The binder covered a mostly β-stranded face of the Azeevirinae major tail protein, where aromatic rings lay among acidic side chains, bordered by loops and a helix.

Target sequence: MTTSPRYTAAEAAYVNSRSGETTPVHWGVLDNETGLFAPFGSPSRDLAEYAAERIAANPNAGWTFVEPVDLVTEEPAAPRFEWTGADYLESGGYRSTGYGAVDHKLGRFFPFSDDPSDPDGSAFTADVAANPHKYAFATDYTITK

Starting antibody Fv: VH: QVQLQESGPGLVKPSETLSLTCTVSGFSISDGRWHWVRQAPGKGLEWLGVIDHDGNSNYNTPFTSRLTISVDTSKNQFSLKLSSVTAADTAVYYCARHKHLVIDHWGQGTLVTVSS VL: EIVLTQSPDFQSVTPKEKVTITCRASQSVYSALHWYQQKPDQSPKLLIKHAGFLQSGIPSRFSGSGSGTDFTLTINSLEAEDAATYYCQQSLNFPFTFGQGTKLEIK

Predicted starting complex, target first:
């Protein structure tokens, strides 16, 4: 069973039909059935994702789609384990903000330090990935970026 | 650099209240959790309690009726009050910062003697 | 509450020898177990965090290992300045607890 939605956020350019000039690459919405691109002025991935939801909810509302140029066809897969910042619930019920490893598959945050560039951050994240059972984690967290 | 400094009277009479203040410099009091730990002469470390900058606290069970930890964010300080003291409360008192499951900074400690 | 039991309570050691101190927790603390050094008349100093991560500025002769309930602090080549009392401490749950301490002396 496919889980790929018809309309997704994507980055592309297009050719202005009046001037013949190619726009810069920017966020918009890809129709994965037709290969056409809706170039809403979406300055971010989040706004393009919202726009994709709006189009999916009302696909016949007369949206403008164009042929994409320089379509970014694949984002790198996010690694399962990643060094990141988060707000999280510590044991004992106290909320904290800091940096650590996130397990994106199981939804776990492993806190480590308050330094976003901690020199041990990479080594800690690698050890969490190899030996997650060694570390306490939070399940109630929000990535802060 | 982060520095924690305990201050307060070094001598307290039995049955009175022991009162200490920890002054934090180099970091904001909102950056971490703040602990009191004590050590009776010749003895090990005993955890007393913790507070965060919003005033949320947790106290070690034997002290829940006598211990108050409070925070003053405008002065970047937190404090300890221990009521009804006896000679058993004679100890070096340390303040400390904890963040990310570790106590990473300690004050130099201050000796409080309970004696008439 | 989580009880931490250190072994040995006391050890007299010759310089340059390897020293091993153990800490056993009454229940799993994962890697929320830390080691402190305390010299006479000084405050505790963090040596090892999260069972195995050396704190900045601590000599590489110090190392830590373990997870769950059994933990070890190792000093690979003891130096005279390492004469101190060593404590393990768990920070998984309140109340935070310390081991009873291990005093190292130089022969």
């Amino acid at each position: 069973m496919t889980t790929s939605p018809r309309y997704t956020a994507a980055e592309a350019a297009y050719v202005n039909s009046r001037s013949g000039e190619t726009t810069p690459v920017h966020w918009g919405v890809l129709d994965n059935e037709t290969g056409l691109f809706a170039p809403f002025g979406s300055p971010s991935r989040d706004l393009a994702e919202y726009a994709a939801e709006r189009i999916a909810a009302n696909p016949n509302a007369g949206w403008t789609f164009v042929e994409p140029v320089d379509l970014v066809t694949e984002e790198p897969a996010a690694p399962r384990f990643e060094w990141t910042g988060a707000d999280y619930l510590e044991s004992g019920g106290y909320r904290s903000t800091g940096y650590g490893a996130v397990d994106h598959k199981l939804g776990r945050f492993f806190p480590f330090s308050d330094d976003p560039s901690d020199p041990d951050g990479s080594a800690f994240t690698a050890d969490v990935a190899a030996n997650p059972h060694k570390y306490a984690f939070a399940t109630d967290y929000t990535i802060t970026k | 650099q982060v520095q924690l400094q305990e201050s307060g009277p070094g001598l307290v009479k039995p049955s009175e209240t022991l009162s200490l203040t920890c002054t934090v410099s180099g970091f904001s009091i909102s950056d971490g959790r703040w602990h009191w730990v004590r050590q009776a002469p010749g003895k090990g470390l005993e955890w007393l309690g913790v507070i965060d900058h919003d005033g949320n606290s947790n106290y070690n069970t034997p002290f829940t009726s006598r211990l108050t930890i409070s925070v003053d964010t405008s002065k970047n300080q937190f404090s300890l009050k221990l009521s009804s003291v006896t000679a058993a409360d004679t100890a070096v008192y340390y303040c400390a910062r904890h963040k990310h499951l570790v106590i990473d900074h300690w004050g130099q400690g201050t000796l409080v003697t309970v004696s008439s | 509450e989580i009880v931490l039991t250190q072994s040995p309570d006391f050890q007299s050691v010759t310089p340059k020898e390897k020293v091993t101190i153990t800490c056993r927790a009454s229940q799993s603390v994962y890697s929320a177990l830390h080691w402190y050094q305390q010299k006479p008349d000084q405050s505790p100093k963090l040596l090892i965090k999260h069972a195995g991560f050396l704190q900045s500025g601590i000599p590489s002769r110090f190392s830590g290992s373990g997870s769950g309930t059994d933990f070890t602090l190792t000093i690979n080549s003891l130096e005279a300045e390492d004469a101190a009392t060593y404590y393990c401490q768990q920070s998984l749950n309140f109340p935070f607890t310390f081991g009873q301490g291990t005093k190292l002396e130089i022969k």

Binder residues are marked HC (heavy chain) or LC (light chain) and numbered sequentially along each chain; unmarked residues belong to the target. Structures and binding outcomes alike were computer predictions, not measurements. Each mutant was compared with the parent sequence, the best design up to that point.

The first mutant combined LC F53W and LC N93S. The phenylalanine lay against F112, D120, F124 and Y135, while the asparagine had no lasting contact. The modelled interface improved, and both swaps were kept. Tryptophan reached further along the helix, to A123 and D127, and hydrogen-bonded to Y135. Since the serine made no steady contact either, the larger ring and its NH donor were the likelier cause, though neither swap was tested alone.

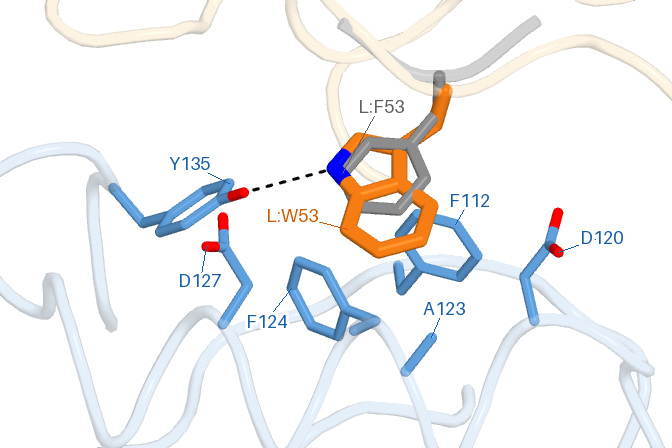
LC F53W beside F112, F124 and Y135, with the old side chain gray, the new one orange and target residues blue. Each close-up shows one of several predicted models, with close polar atoms joined by dashes; only those that persist from model to model count as bonds in the text.

Next came HC G32L, HC L101V and LC W53V. The glycine's backbone hydrogen-bonded to Y94, the leucine grazed E90 and P111, and the tryptophan spanned F112 and the helix. This mutant scored far below the parent sequence. The model could not place it reliably, leaving no contacts to explain the drop.

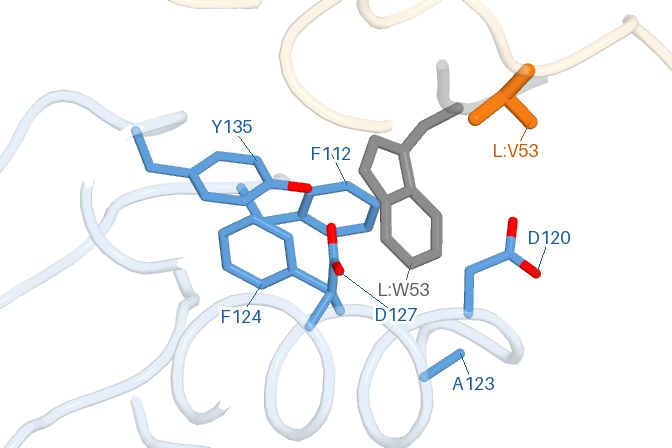
LC W53V with F112, F124 and Y135.

HC R33W and LC W53L replaced an arginine resting on Y94 and that same tryptophan. Together they were predicted to impair binding severely. No dependable pose emerged; crowding near Y94 and loss of the light-chain ring were both plausible causes.

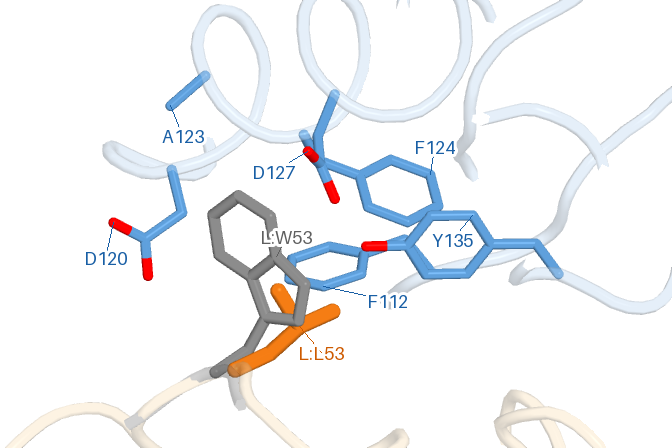
LC W53L, overlaid on the parent's pose, with F112, F124 and Y135.

HC R33L changed only the arginine on Y94. It scored above the parent sequence and was carried forward. Leucine still lay against Y94, now joined by HC V50 and a backbone hydrogen bond from HC N58, while HC H98 bonded to E90. A compact, uncharged side chain probably let its neighbours settle around the tyrosine.

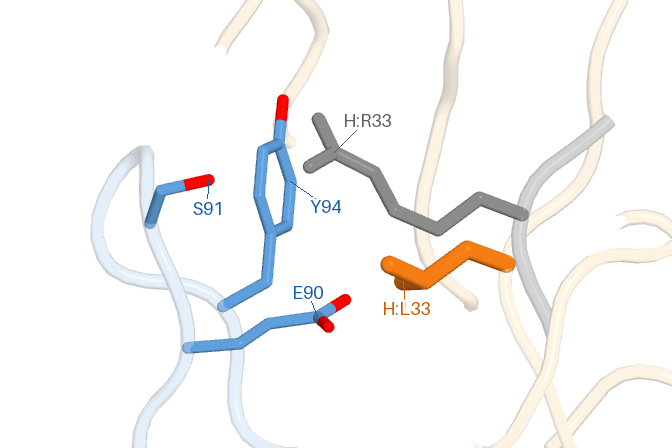
HC R33L with E90, S91 and Y94.

HC H100F and HC L101G altered the third heavy-chain loop. The histidine lay along F112, S113 and D114 and hydrogen-bonded to Y88 and the F112 backbone; the leucine touched P111. Predicted binding stayed about level, and the parent sequence stood. Phenylalanine covered the same stretch without those bonds, and glycine only skimmed Y88 and E90. The swaps may have been neutral or may have offset each other.

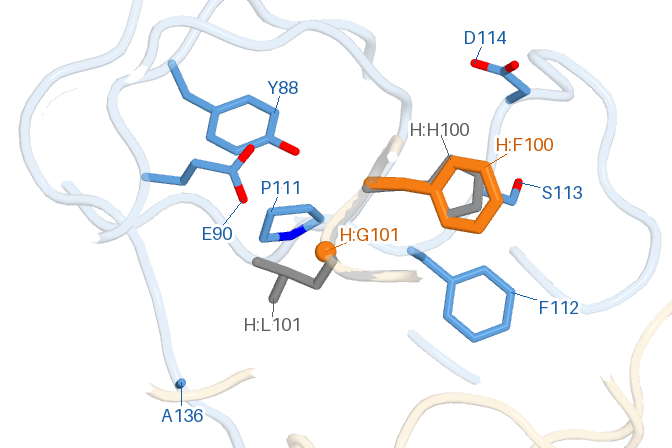
HC H100F and HC L101G with Y88, E90 and P111 through D114.

LC S93E put an acid in place of a serine that just brushed target S91. The modelled interface was essentially unchanged, and the swap was not kept. Glutamate brushed the same residue, suggesting a peripheral position with room for a charge.

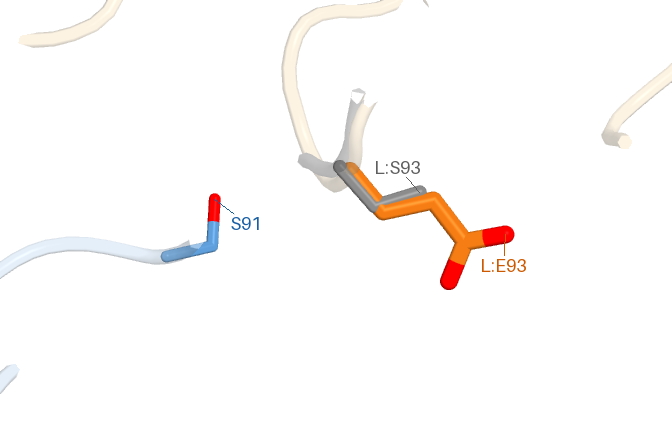
LC S93E beside target S91.

Another mutant paired LC S31Q with LC F94V. The serine hydrogen-bonded to the K134 backbone and touched Y135, while the phenylalanine covered target S91, G92 and Y94. By the model, it was less likely to bind. Glutamine retained the bond between backbones but lost serine's side-chain bond, and valine scarcely reached G92. Either loss could have mattered.

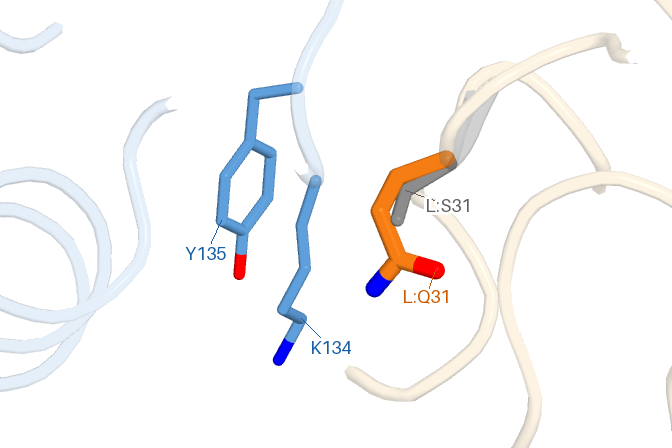
LC S31Q with K134 and Y135.

HC D54E and LC W53Y changed an aspartate with no stable contact and the tryptophan on the helix. The modelled interface deteriorated. Glutamate found no partner, and tyrosine preserved the Y135 hydrogen bond but fell short of A123 and D127. This suggested that tryptophan's breadth mattered beyond its hydrogen bond.

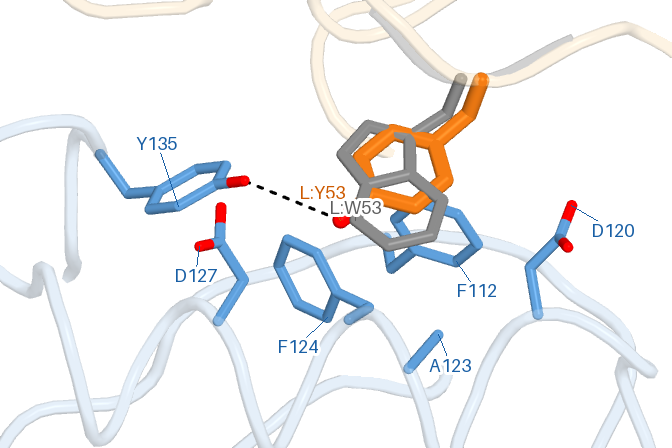
LC W53Y with F112, A123, D127 and Y135.

HC D52I, at an aspartate lying against Y94, came with LC W53V, at the ring bridging F112, Y135 and the helix. The pair scored far below the parent sequence. Isoleucine still met Y94, but HC V50, HC N56 and HC N58 lost their hold on it, and valine touched only F112. Both ends of the interface appeared to suffer.

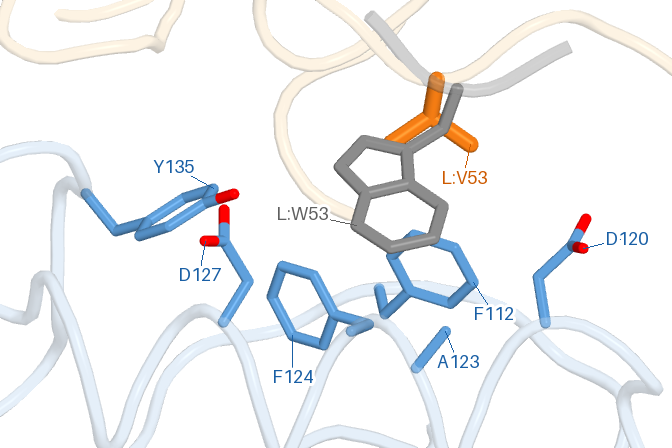
LC W53V with F112, D120, F124 and Y135.

HC N58W, LC H50D and LC W53Y followed. The asparagine's backbone bonded to Y94, the histidine leaned on F112 and bonded to its backbone, and the tryptophan covered the helix. Binding became far less likely, by the model. With no trustworthy pose, the damage could not be traced to any one swap.

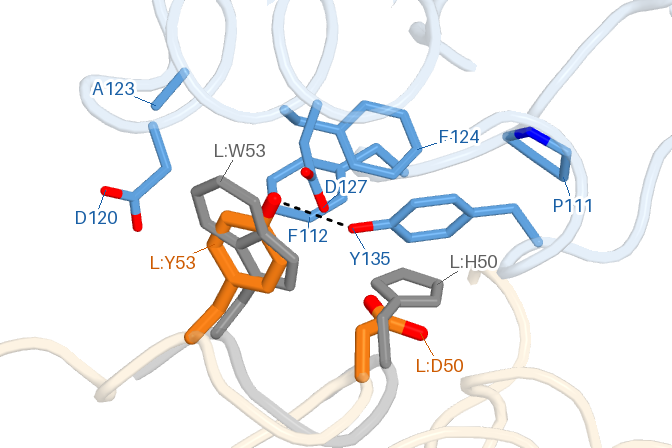
LC W53Y and LC H50D with P111, F112, F124 and Y135.

HC H100F returned alongside LC S91T and LC F94Y. The histidine ran along F112 to D114, the serine had no persistent contact, and the phenylalanine covered target S91, G92 and Y94. The trio was predicted to improve binding and became the parent sequence. HC F100 added P111 and kept the backbone bond to Y88, while HC L101 settled against E90. LC Y94 held the same partners as before, and LC T91 gained none. HC D31 also no longer sat near the like-charged D114. Fuller packing, with HC L101 present this time, may have helped, but no swap could be credited alone.

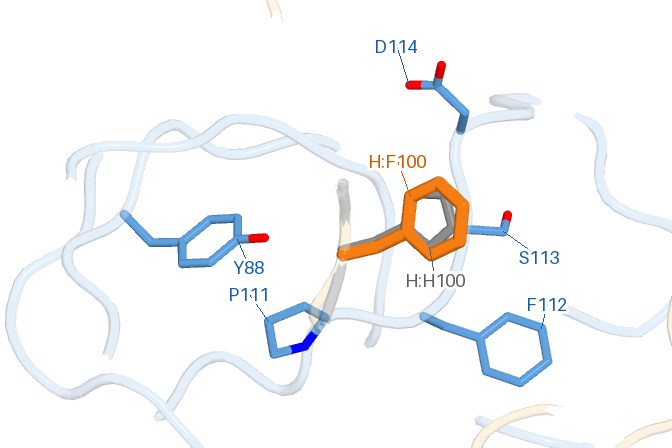
HC H100F with Y88 and P111 through D114.

LC Y94E then replaced the ring lying over target S91, G92 and Y94. The modelled interface deteriorated sharply. Glutamate hydrogen-bonded to target Y94 but gave up the packing, and the backbone bonds from HC N56 and HC N58 disappeared. As the earlier valine had hinted, this turn seemed to need a broad ring; a negative charge near E90 may have added to the cost.

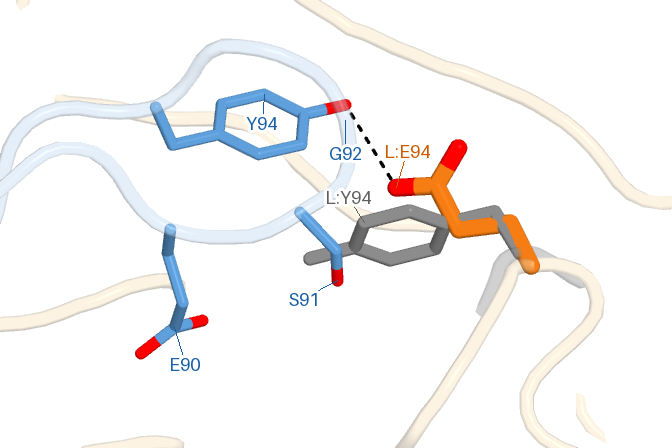
LC Y94E with target E90, S91, G92 and Y94.

HC N58D and HC L101D introduced acids where asparagine had bonded to Y94 and leucine had rested on E90 and P111. The mutant scored below the parent sequence. HC D58 added a hydrogen bond to Y94 and HC D101 made one to Y88, but the bonds from HC H98 to E90 and HC N56 to Y94 were lost. The new bonds probably did not repay the cost of burying carboxylates against an acidic surface.

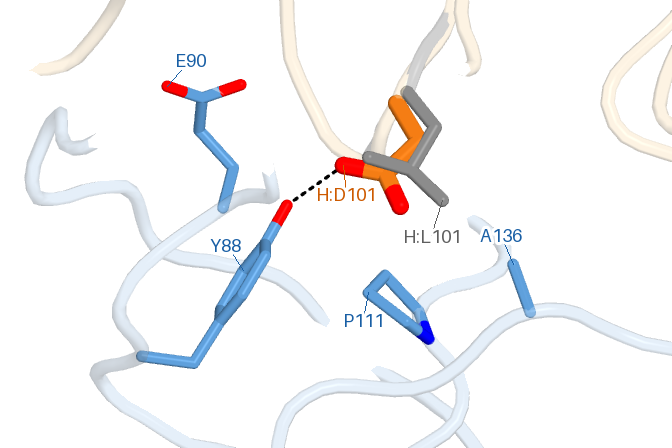
HC L101D with Y88, E90, P111 and A136.

LC H50D, now alone, replaced the histidine that touched F112 and bonded to its backbone. It was predicted to impair binding greatly. Aspartate hardly reached F112, and although LC K49 took over the backbone bond, HC F100 lost Y88 and P111. The histidine ring likely supplied packing that a short acid could not.

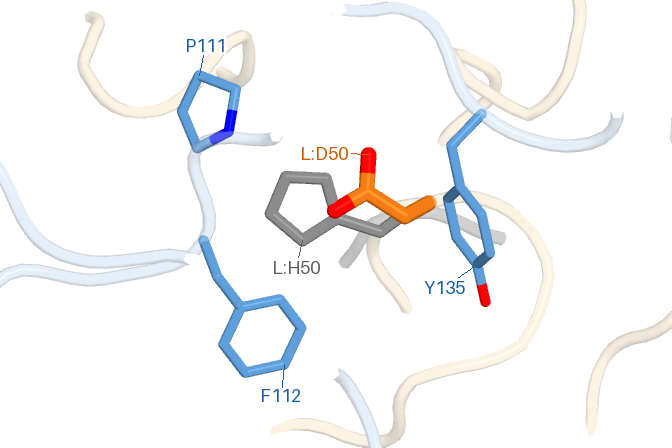
LC H50D with P111, F112 and Y135.

HC L33M and HC F100H changed the leucine on Y94 and the phenylalanine along P111 to D114. The modelled interface deteriorated. Both new residues packed against the same partners, but histidine traded the Y88 bond for one to the D114 backbone, and HC D31 again approached D114. That repulsion may have contributed, though the contacts offered no clear explanation.

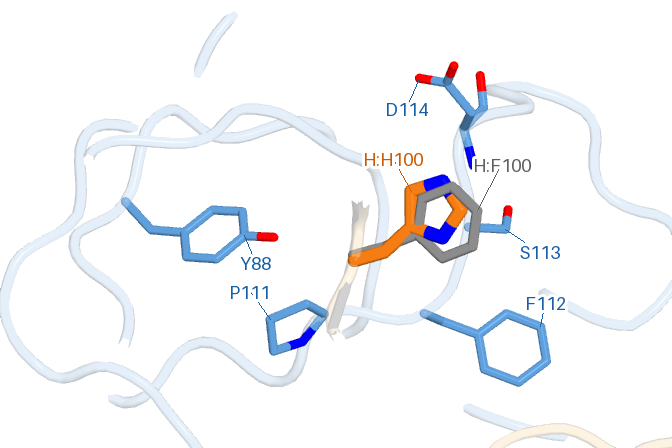
HC F100H with Y88 and P111 through D114.

The best design overall carried HC R33L, HC H100F, LC F53W, LC S91T, LC N93S and LC F94Y. It scored far above the starting antibody, with a confidently modelled interface.

Final sequence: VH: QVQLQESGPGLVKPSETLSLTCTVSGFSISDGLWHWVRQAPGKGLEWLGVIDHDGNSNYNTPFTSRLTISVDTSKNQFSLKLSSVTAADTAVYYCARHKFLVIDHWGQGTLVTVSS VL: EIVLTQSPDFQSVTPKEKVTITCRASQSVYSALHWYQQKPDQSPKLLIKHAGWLQSGIPSRFSGSGSGTDFTLTINSLEAEDAATYYCQQTLSYPFTFGQGTKLEIK

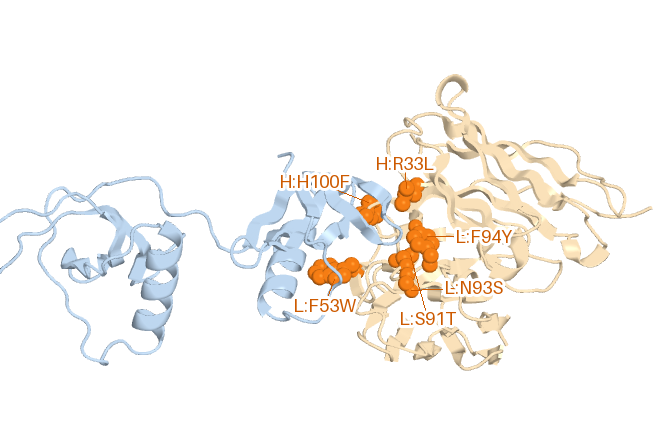
The final complex, with the target pale blue, the binder pale orange and side chains changed from the start as orange spheres.

On this target, the predictions favored rings at the main contacts: tryptophan at LC 53 across F112, Y135 and the helix, histidine at LC 50 on F112, and an aromatic at LC 94 over the G92 turn. They preferred leucine to arginine at HC 33, against target Y94. Phenylalanine at HC 100 beside leucine at HC 101 suited the P111 to D114 stretch, and serine at LC 31 suited the K134 backbone, though that evidence came from combined swaps. HC R97 and HC K99 formed salt bridges with D114 but were never varied, while LC 93 tolerated change. The things to avoid, by the model, were smaller side chains at LC 53 or LC 94 and new acids within the contact surface, even where they added a hydrogen bond.